Q: The target is acyl carrier protein from Lachnospiraceae: MILDDIKEIINETFKINKEIIEMGTPLYNGGLNLNSIQLLELTVSIEEYYEKEFNPDDLTEENFSNVEKLCQLIEEKLL

The starting binder is a nanobody, numbered sequentially like the target: EVQLVESGGGLVQAGGSLRLSCVASGIRPSLIDVAWYRQPPGNERDWVATIIMFFPEYADSVKGRFTVSRDNAKNTLYLQMNSLEPEDTATYYCWDGIRNIWGQGTLVTVSS

Structure prediction before any mutation:
């Protein structure tokens, strides 16, 4: 369910095909290969979707390393 | 409204070190897209270093000598300056890229 939301957000924000997005897909340094500006855009899009802001301390390399980590962060902090 | 206040500037001899601070205050300050710039006497303001999310970037002239960091609990951006050279003499400004807000600056003078 969170995975489906993230696939939709990524598709709408970056026009990346949802079929290549899986739990293990890296967000940066491979996979979707997002840069720092795109990661910020993704963060803002997620916050708008769930209508809640991340604590900046949670915006870490590990939490944004792949789709699974990002889904876990969302479940723990935004839901 | 968010305000930025720089501090830590001063006179230092070449080869020395200095740490600058930029404290953000106001309603919900956050330091997600922040930078240091500097303006040498009689010159334009030049980019020094930036943090976006968790990615620091540096101007070529300061790589290996300067380190940008932040402490979110204190809403403070830091610039650690090592191996200072007379060419580093400038007023240093912090900048919030989300709000497009500048601090008032802190003067760094590096003597030979």
């Amino acid at each position: 369910m969170i995975l489906d939301d993230i696939k939709e957000i990524i598709n709408e924000t970056f026009k990346i095909n949802k079929e290549i997005i899986e739990m293990g897909t890296p967000l940066y340094n491979g996979g979707l290969n997002l840069n720092s500006i795109q990661l910020l855009e993704l963060t803002v899009s997620i916050e708008e979707y769930y209508e809640k802001e991340f604590n900046p301390d949670d915006l870490t390399e590990e939490n944004f390393s792949n789709v699974e980590k990002l889904c876990q962060l969302i479940e723990e902090k935004l839901l | 409204e968010v305000q930025l206040v720089e501090s830590g500037g001063g006179l230092v001899q070449a080869g020395g070190s200095l740490r600058l601070s930029c404290v953000a205050s106001g309603i919900r300050p956050s330091l997600i897209d922040v930078a240091w710039y500097r303006q040498p006497p009689g010159n334009e303001r030049d980019w020094v270093a930036t943090i976006i999310m968790f990615f620091p970037e540096y101007a070529d002239s300061v790589k290996g000598r300067f380190t940008v960091s932040r402490d979110n609990a204190k809403n403070t951006l830091y610039l650690q300056m090592n191996s200072l050279e007379p060419e580093d003499t400038a007023t240093y400004y912090c900048w919030d890229g989300i709000r497009n807000i500048w601090g008032q600056g802190t003067l760094v003078t590096v003597s030979s």

A: Every structure and binding outcome discussed here is a computational prediction, not a measurement.

Q: The first mutant is Arg28Tyr/Ile52Leu/Phe54His. In the binder's CDR1, Arg28 forms a salt bridge with target Glu53. In CDR2, Ile52 touches target Ser36 and Leu40, while Phe54 lies against target Tyr28, Leu39, Leu59, Thr60, Glu61 and Phe64. What happens?

A: It is a large predicted loss, so the starting design remains the reference. No reliable binding pose emerges, and the damage cannot be assigned to one mutation.

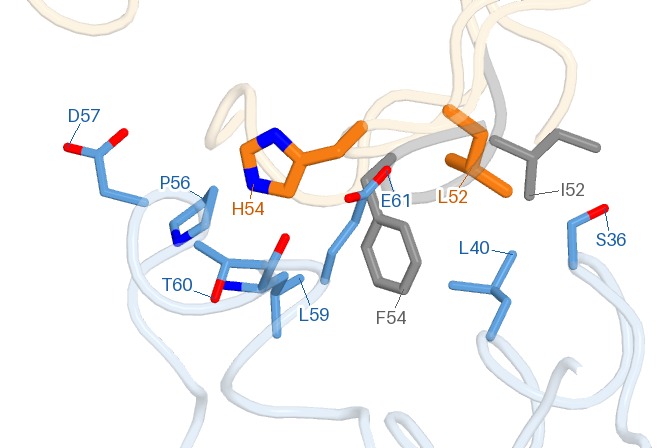
Phe54His and Ile52Leu are overlaid on the earlier pose, old side chains gray and new ones orange, with target residues including Ser36, Leu40 and Leu59 in blue. In every panel, a dashed line is a polar contact in that particular model; the discussion ignores those that don't recur across predictions.

Q: What about Ser30Arg/Asp33Tyr in CDR1? Ser30 only grazes target Pro56, and Asp33 hardly reaches target Leu40.

A: The predicted gain is large, and this becomes the reference. Arg30 forms salt bridges with target Glu47 and Glu53, rests against Pro56 and hydrogen-bonds to the backbone of target Phe54. Tyr33 covers target Leu40. Binder Ile32 and Met53 also gain contacts, though binder Phe54 loses target Leu39. Pairing a positive charge with acids and replacing an acid beside a leucine may both help.

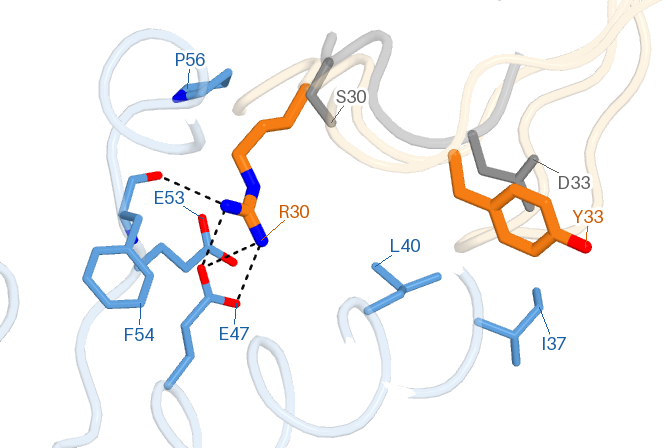
Ser30Arg and Asp33Tyr are shown with target Leu40, Glu47, Glu53 and Pro56.

Q: Arg28 now brushes target Glu53, Arg30 bridges both glutamates, and Tyr33 meets target Leu40. How does Arg28Gln/Arg30Lys/Tyr33Gln fare?

A: It underperforms badly in silico. Gln28 has no lasting contact, Lys30 loses target Glu47 and the backbone hydrogen bond, and Gln33 still touches target Leu40. Several neighboring contacts also vanish, so weaker polar anchoring and looser packing may both contribute.

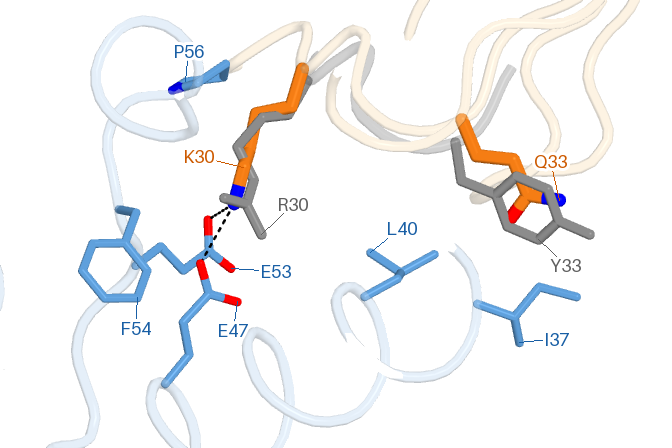
Arg30Lys and Tyr33Gln are shown with target Leu40, Glu47 and Glu53.

Q: And Tyr33Trp/Phe54Ile? Tyr33 sits on target Leu40, and binder Phe54 on target Tyr28, Leu59, Thr60, Glu61 and Phe64.

A: The pair is predicted to destabilize the complex greatly. Trp33 keeps its leucine contact, but Ile54 misses target Phe64. Losing that aromatic partner is a plausible cause, although Trp33 may share the blame.

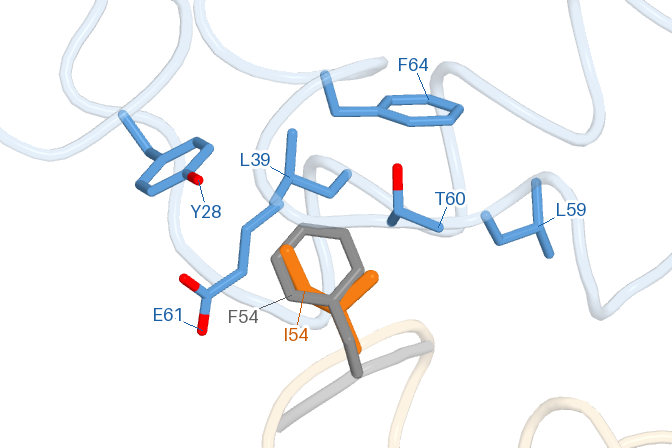
Phe54Ile is shown with target Tyr28, Leu59 and Phe64.

Q: Arg30Ser/Ile32Leu/Tyr33Asp restores the starting residues beside the target's glutamates and Leu40. It also changes Ile32, which touches target Leu40, Pro56 and Leu59. What follows?

A: A large predicted loss. Ser30 makes no stable contact, Asp33 scarcely reaches target Leu40, and Leu32 keeps both leucines but not Pro56. Undoing the earlier gain probably explains it.

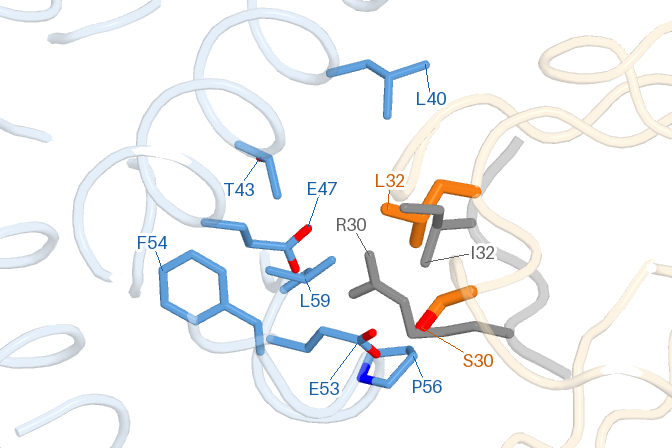
Ile32Leu and Arg30Ser are shown with target Leu40, Glu47, Glu53 and Leu59.

Q: Next is Arg30Lys/Met53Trp/Phe55His. Besides the bridging arginine, it changes two CDR2 residues: Met53, against target Leu39, Leu40, Thr43, Leu59 and Phe64, and Phe55, against target Tyr28, Ser36 and Leu39.

A: This mutant underperforms severely in silico and cannot be placed with confidence. Tryptophan might crowd the site, or histidine might be too polar, but there are no dependable contacts to judge from.

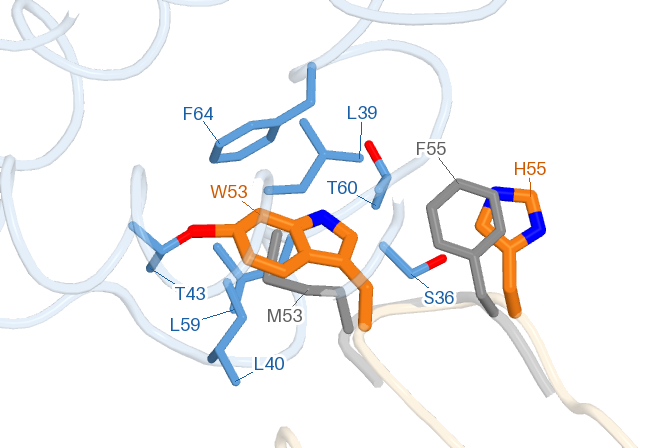
Met53Trp and Phe55His are shown with target Ser36, Leu39, Leu40 and Phe64.

Q: What does Arg30Lys/Tyr33Phe/Phe55Tyr do? On the target, the old residues meet the glutamates, Leu40, and the Tyr28, Ser36 and Leu39 patch, respectively.

A: It brings a large predicted loss. Lys30 keeps both salt bridges but lacks arginine's packing and backbone hydrogen bond. Phe33 retains target Leu40, while Tyr55 holds only target Ser36. The cost may therefore lie at binder positions 30 and 55.

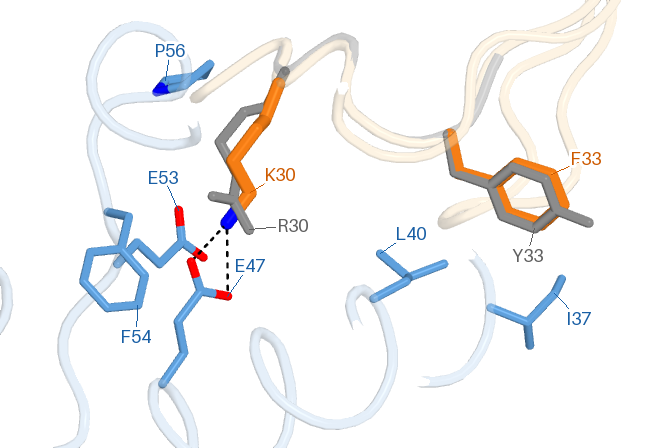
Arg30Lys and Tyr33Phe are shown with target Leu40, Glu47 and Glu53.

Q: And Arg30Lys alone, where arginine engages target Glu47, Glu53, Pro56 and the Phe54 backbone?

A: It underperforms in silico. Lysine keeps target Glu53 and Pro56 but loses Glu47 and the backbone bond, and binder Ile32 slips off target Leu59. Charge alone seems insufficient, probably because arginine's broad guanidinium group can reach more partners at once.

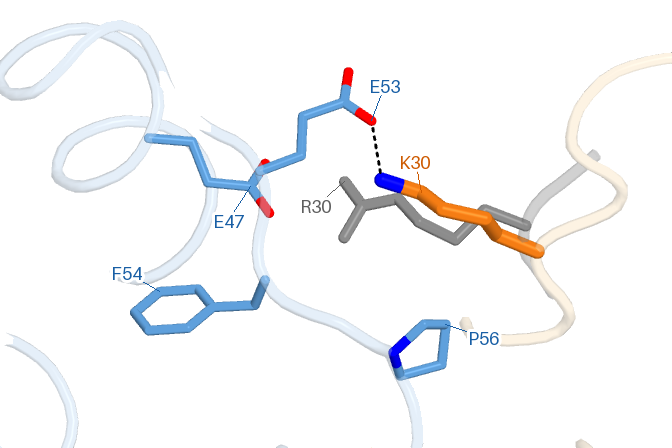
Arg30Lys is shown with target Glu47, Glu53, Phe54 and Pro56.

Q: How about Ile32Leu/Phe54Trp? Ile32 contacts target Leu40, Pro56 and Leu59, and binder Phe54 occupies the patch around target Tyr28 and Phe64.

A: Predicted binding is essentially unchanged, so the reference stays. Leu32 gives up target Pro56, Trp54 adds target Leu39, and Tyr33 picks up target Ile37. Both mutations may be tolerated, or their effects may cancel.

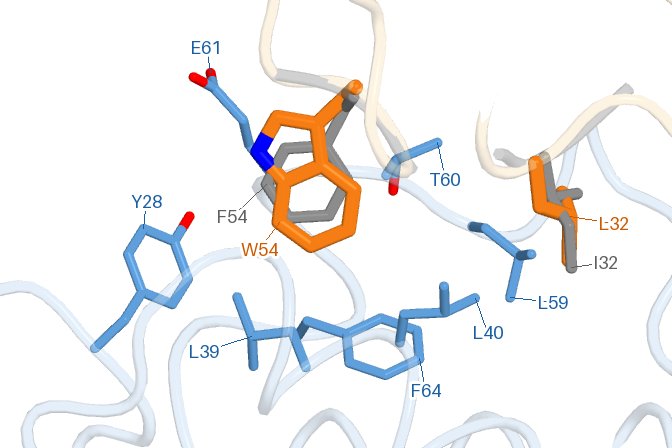
Phe54Trp and Ile32Leu are shown with target Tyr28, Leu39, Leu40 and Phe64.

Q: Tyr33Asn/Phe54Trp changes that same phenylalanine, along with the tyrosine on target Leu40. What is the result?

A: A predicted loss. Trp54 again adds target Leu39 and Asn33 still touches Leu40, but binder Ile52 loses target Ile37. Since Trp54 also appears in the neutral mutant, the small, polar Asn33 is the likelier cause.

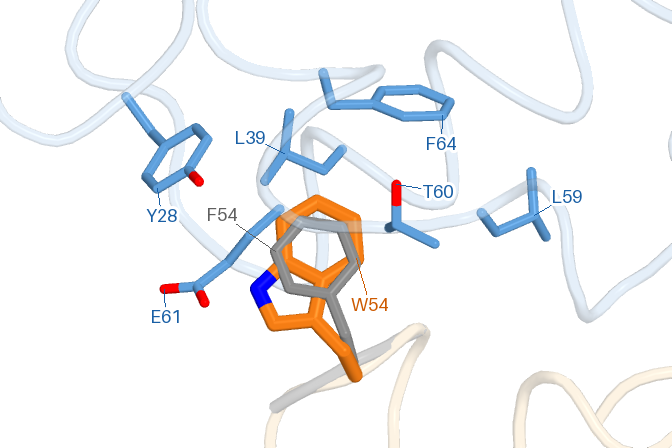
Phe54Trp is shown with target Tyr28, Leu39 and Phe64.

Q: What of Met53Leu, where methionine touches target Leu39, Leu40, Thr43, Leu59 and Phe64?

A: It outperforms the reference in silico and replaces it. Leu53 keeps only target Leu39, Leu40 and Thr43, so the contacts do not explain the gain. Perhaps the less flexible leucine costs less to fix in place.

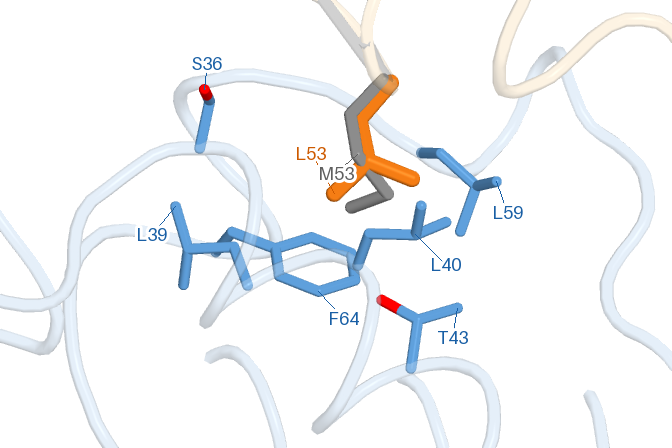
Met53Leu is shown with target Leu39, Leu40, Thr43 and Phe64.

Q: In this reference, Arg28 pairs with target Glu53, Ile32 touches target Leu40 and Pro56, and Leu53 has the contacts just described. How does Arg28Pro/Ile32Val/Leu53Gln compare?

A: It is predicted to destabilize the complex strongly. Pro28 loses the salt bridge, and Val32 trades target Leu40 for Leu59. Gln53 hydrogen-bonds to target Thr43 but leaves Leu39. An amide may suit these oily surroundings poorly, though its effect is not isolated.

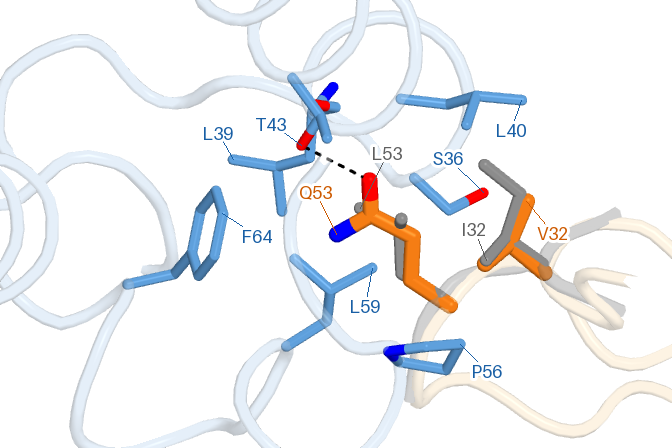
Leu53Gln and Ile32Val are shown with target Leu39, Leu40, Thr43 and Pro56.

Q: And Arg28Tyr/Tyr33Phe/Phe54Asn? On the target, the old residues contact Glu53, Leu40, and the patch around Tyr28 and Phe64, respectively.

A: That is a predicted loss. Tyr28 of the binder makes no lasting contact, while Phe33 keeps target Leu40. Asn54 exchanges aromatic packing for hydrogen bonds to the backbone of target Pro56 and Leu59. These bonds, with added contacts from binder Leu53 and Phe55, may partly compensate.

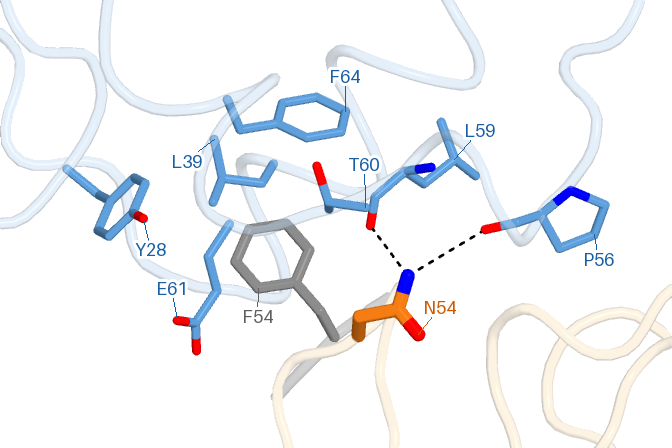
Phe54Asn is shown with target Tyr28, Pro56, Leu59 and Phe64.

Q: Next comes Ile32Leu/Val34Met/Phe54Trp. Ile32 touches target Leu40 and Pro56, Val34 in CDR1 has no consistent target contact, and binder Phe54 covers its usual patch.

A: This mutant is predicted to stabilize the complex and becomes the reference. Leu32 contacts target Leu40 and Leu59, Trp54 keeps phenylalanine's partners, and Met34 stays off the target. Binder Ile98 loses target Leu40. These contacts offer no clear explanation. The mutant differs from the neutral Ile32Leu/Phe54Trp by both Met34 and Leu53, so either could matter.

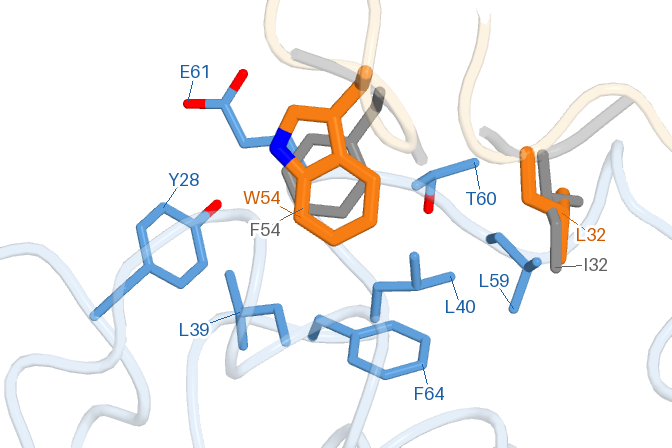
Phe54Trp and Ile32Leu are shown with target Tyr28, Leu40, Leu59 and Phe64.

Q: What about Arg28Asn/Tyr33Phe/Ile52Trp? Arg28 pairs with target Glu53, Tyr33 and Ile52 both touch target Ile37 and Leu40, and Ile52 also meets target Ser36.

A: The predicted loss is large, with no trustworthy pose. Tryptophan may be too bulky against this target helix, but that remains a guess.

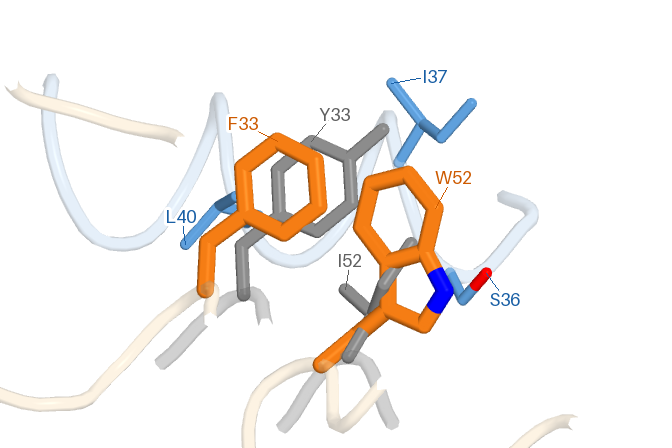
Ile52Trp and Tyr33Phe are shown with target Ser36, Ile37 and Leu40.

Q: Trp54 spans target Tyr28, Leu59, Thr60, Glu61 and Phe64. What does Trp54Leu do?

A: It underperforms by a wide margin in silico. Leu54 reaches only target Leu59 and Thr60. Binder Leu53 and Phe55 pick up target Phe64 and Glu61, but apparently cannot replace a broad aromatic ring.

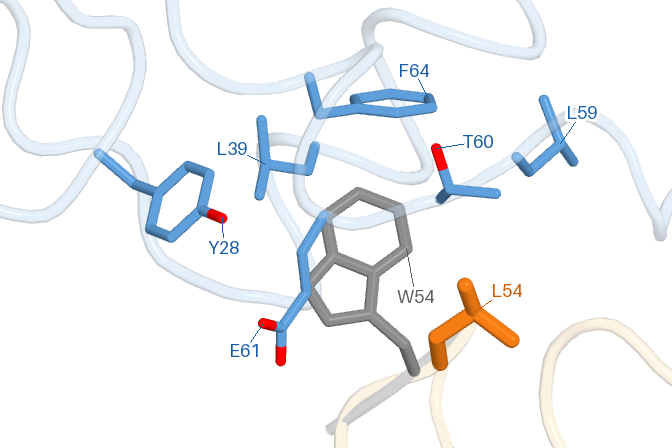
Trp54Leu is shown with target Tyr28, Leu59, Thr60 and Phe64.

Q: And Arg30Trp/Leu32Arg/Leu53Ser? Arg30 bridges the target's glutamates, Leu32 touches target Leu40 and Leu59, and Leu53 touches target Leu39 and Leu40.

A: It gives a large predicted loss and an uncertain pose. Removing the bridging charge while putting polar groups among the target's leucines is a plausible reason.

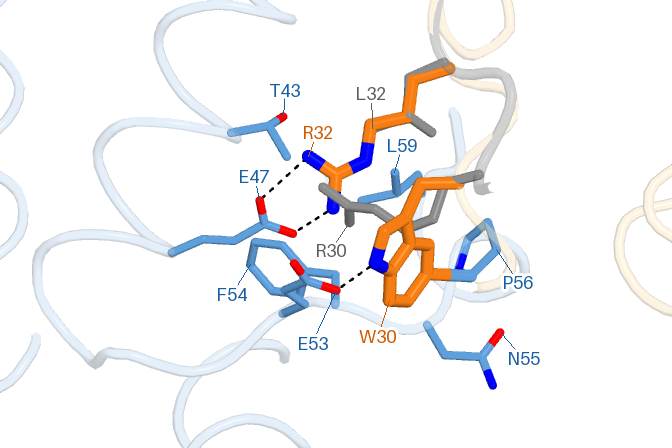
Leu32Arg and Arg30Trp are shown with target Glu47, Glu53, Pro56 and Leu59.

Q: Arg30Pro/Leu32Asp/Phe55Tyr changes the same CDR1 contacts, plus Phe55 against target Tyr28, Ser36 and Leu39. How does it fare?

A: It is predicted to destabilize the complex greatly. Pro30 disengages, Asp32 keeps only target Leu40, and Tyr55 loses target Tyr28, although Trp54 gains target Leu39. Lost salt bridges and an acid on a hydrophobic surface probably contribute.

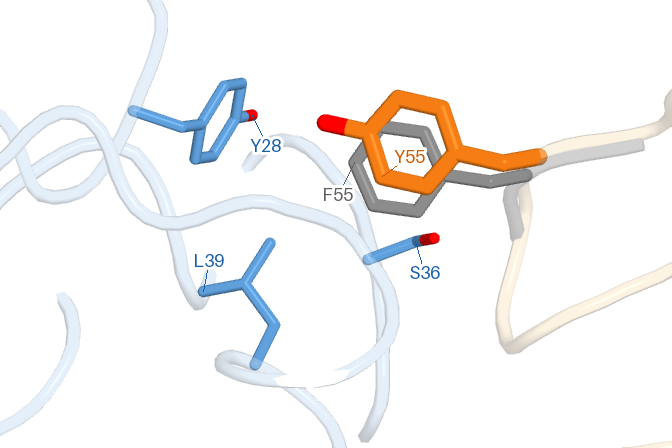
Phe55Tyr is shown with target Tyr28, Ser36 and Leu39.

Q: Which design is best overall?

A: The one carrying Ser30Arg/Ile32Leu/Asp33Tyr/Val34Met/Met53Leu/Phe54Trp, a large predicted gain over the start with a confidently modelled interface: EVQLVESGGGLVQAGGSLRLSCVASGIRPRLLYMAWYRQPPGNERDWVATIILWFPEYADSVKGRFTVSRDNAKNTLYLQMNSLEPEDTATYYCWDGIRNIWGQGTLVTVSS

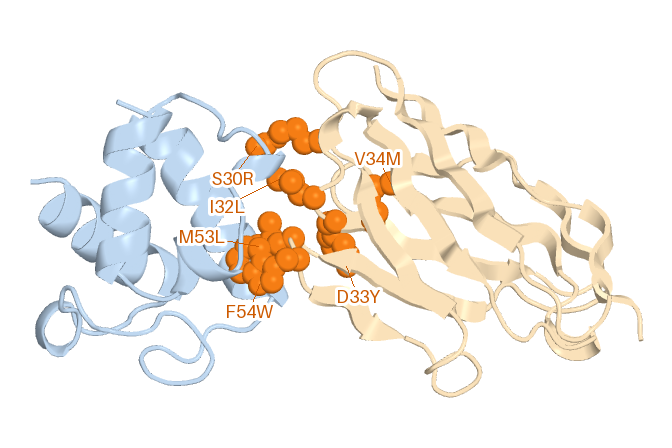
The whole final complex is shown with the target pale blue, the binder pale orange and side chains that differ from the start as orange spheres.

Q: What does this target want from a binder?

A: The predictions favor hydrophobic packing beside a charged anchor. In CDR1, that means arginine at 30 for target Glu47, Glu53 and the nearby backbone, leucine or isoleucine at 32, and tyrosine at 33 over target Ile37 and Leu40. In CDR2, they favor leucine at 53 against target Leu39 and Leu40, and tryptophan or phenylalanine at 54 to reach target Tyr28 and Phe64.

Binder Arg28, Ile52 and Phe55 seem worth keeping, though they change only alongside other mutations, and Met34's contribution is unresolved. Framework Asn72, never mutated, hydrogen-bonds to target Asp57. The predictions disfavor lysine at binder position 30 and leucine at 54 and, less certainly, polar or charged side chains at 32, 33 and 53.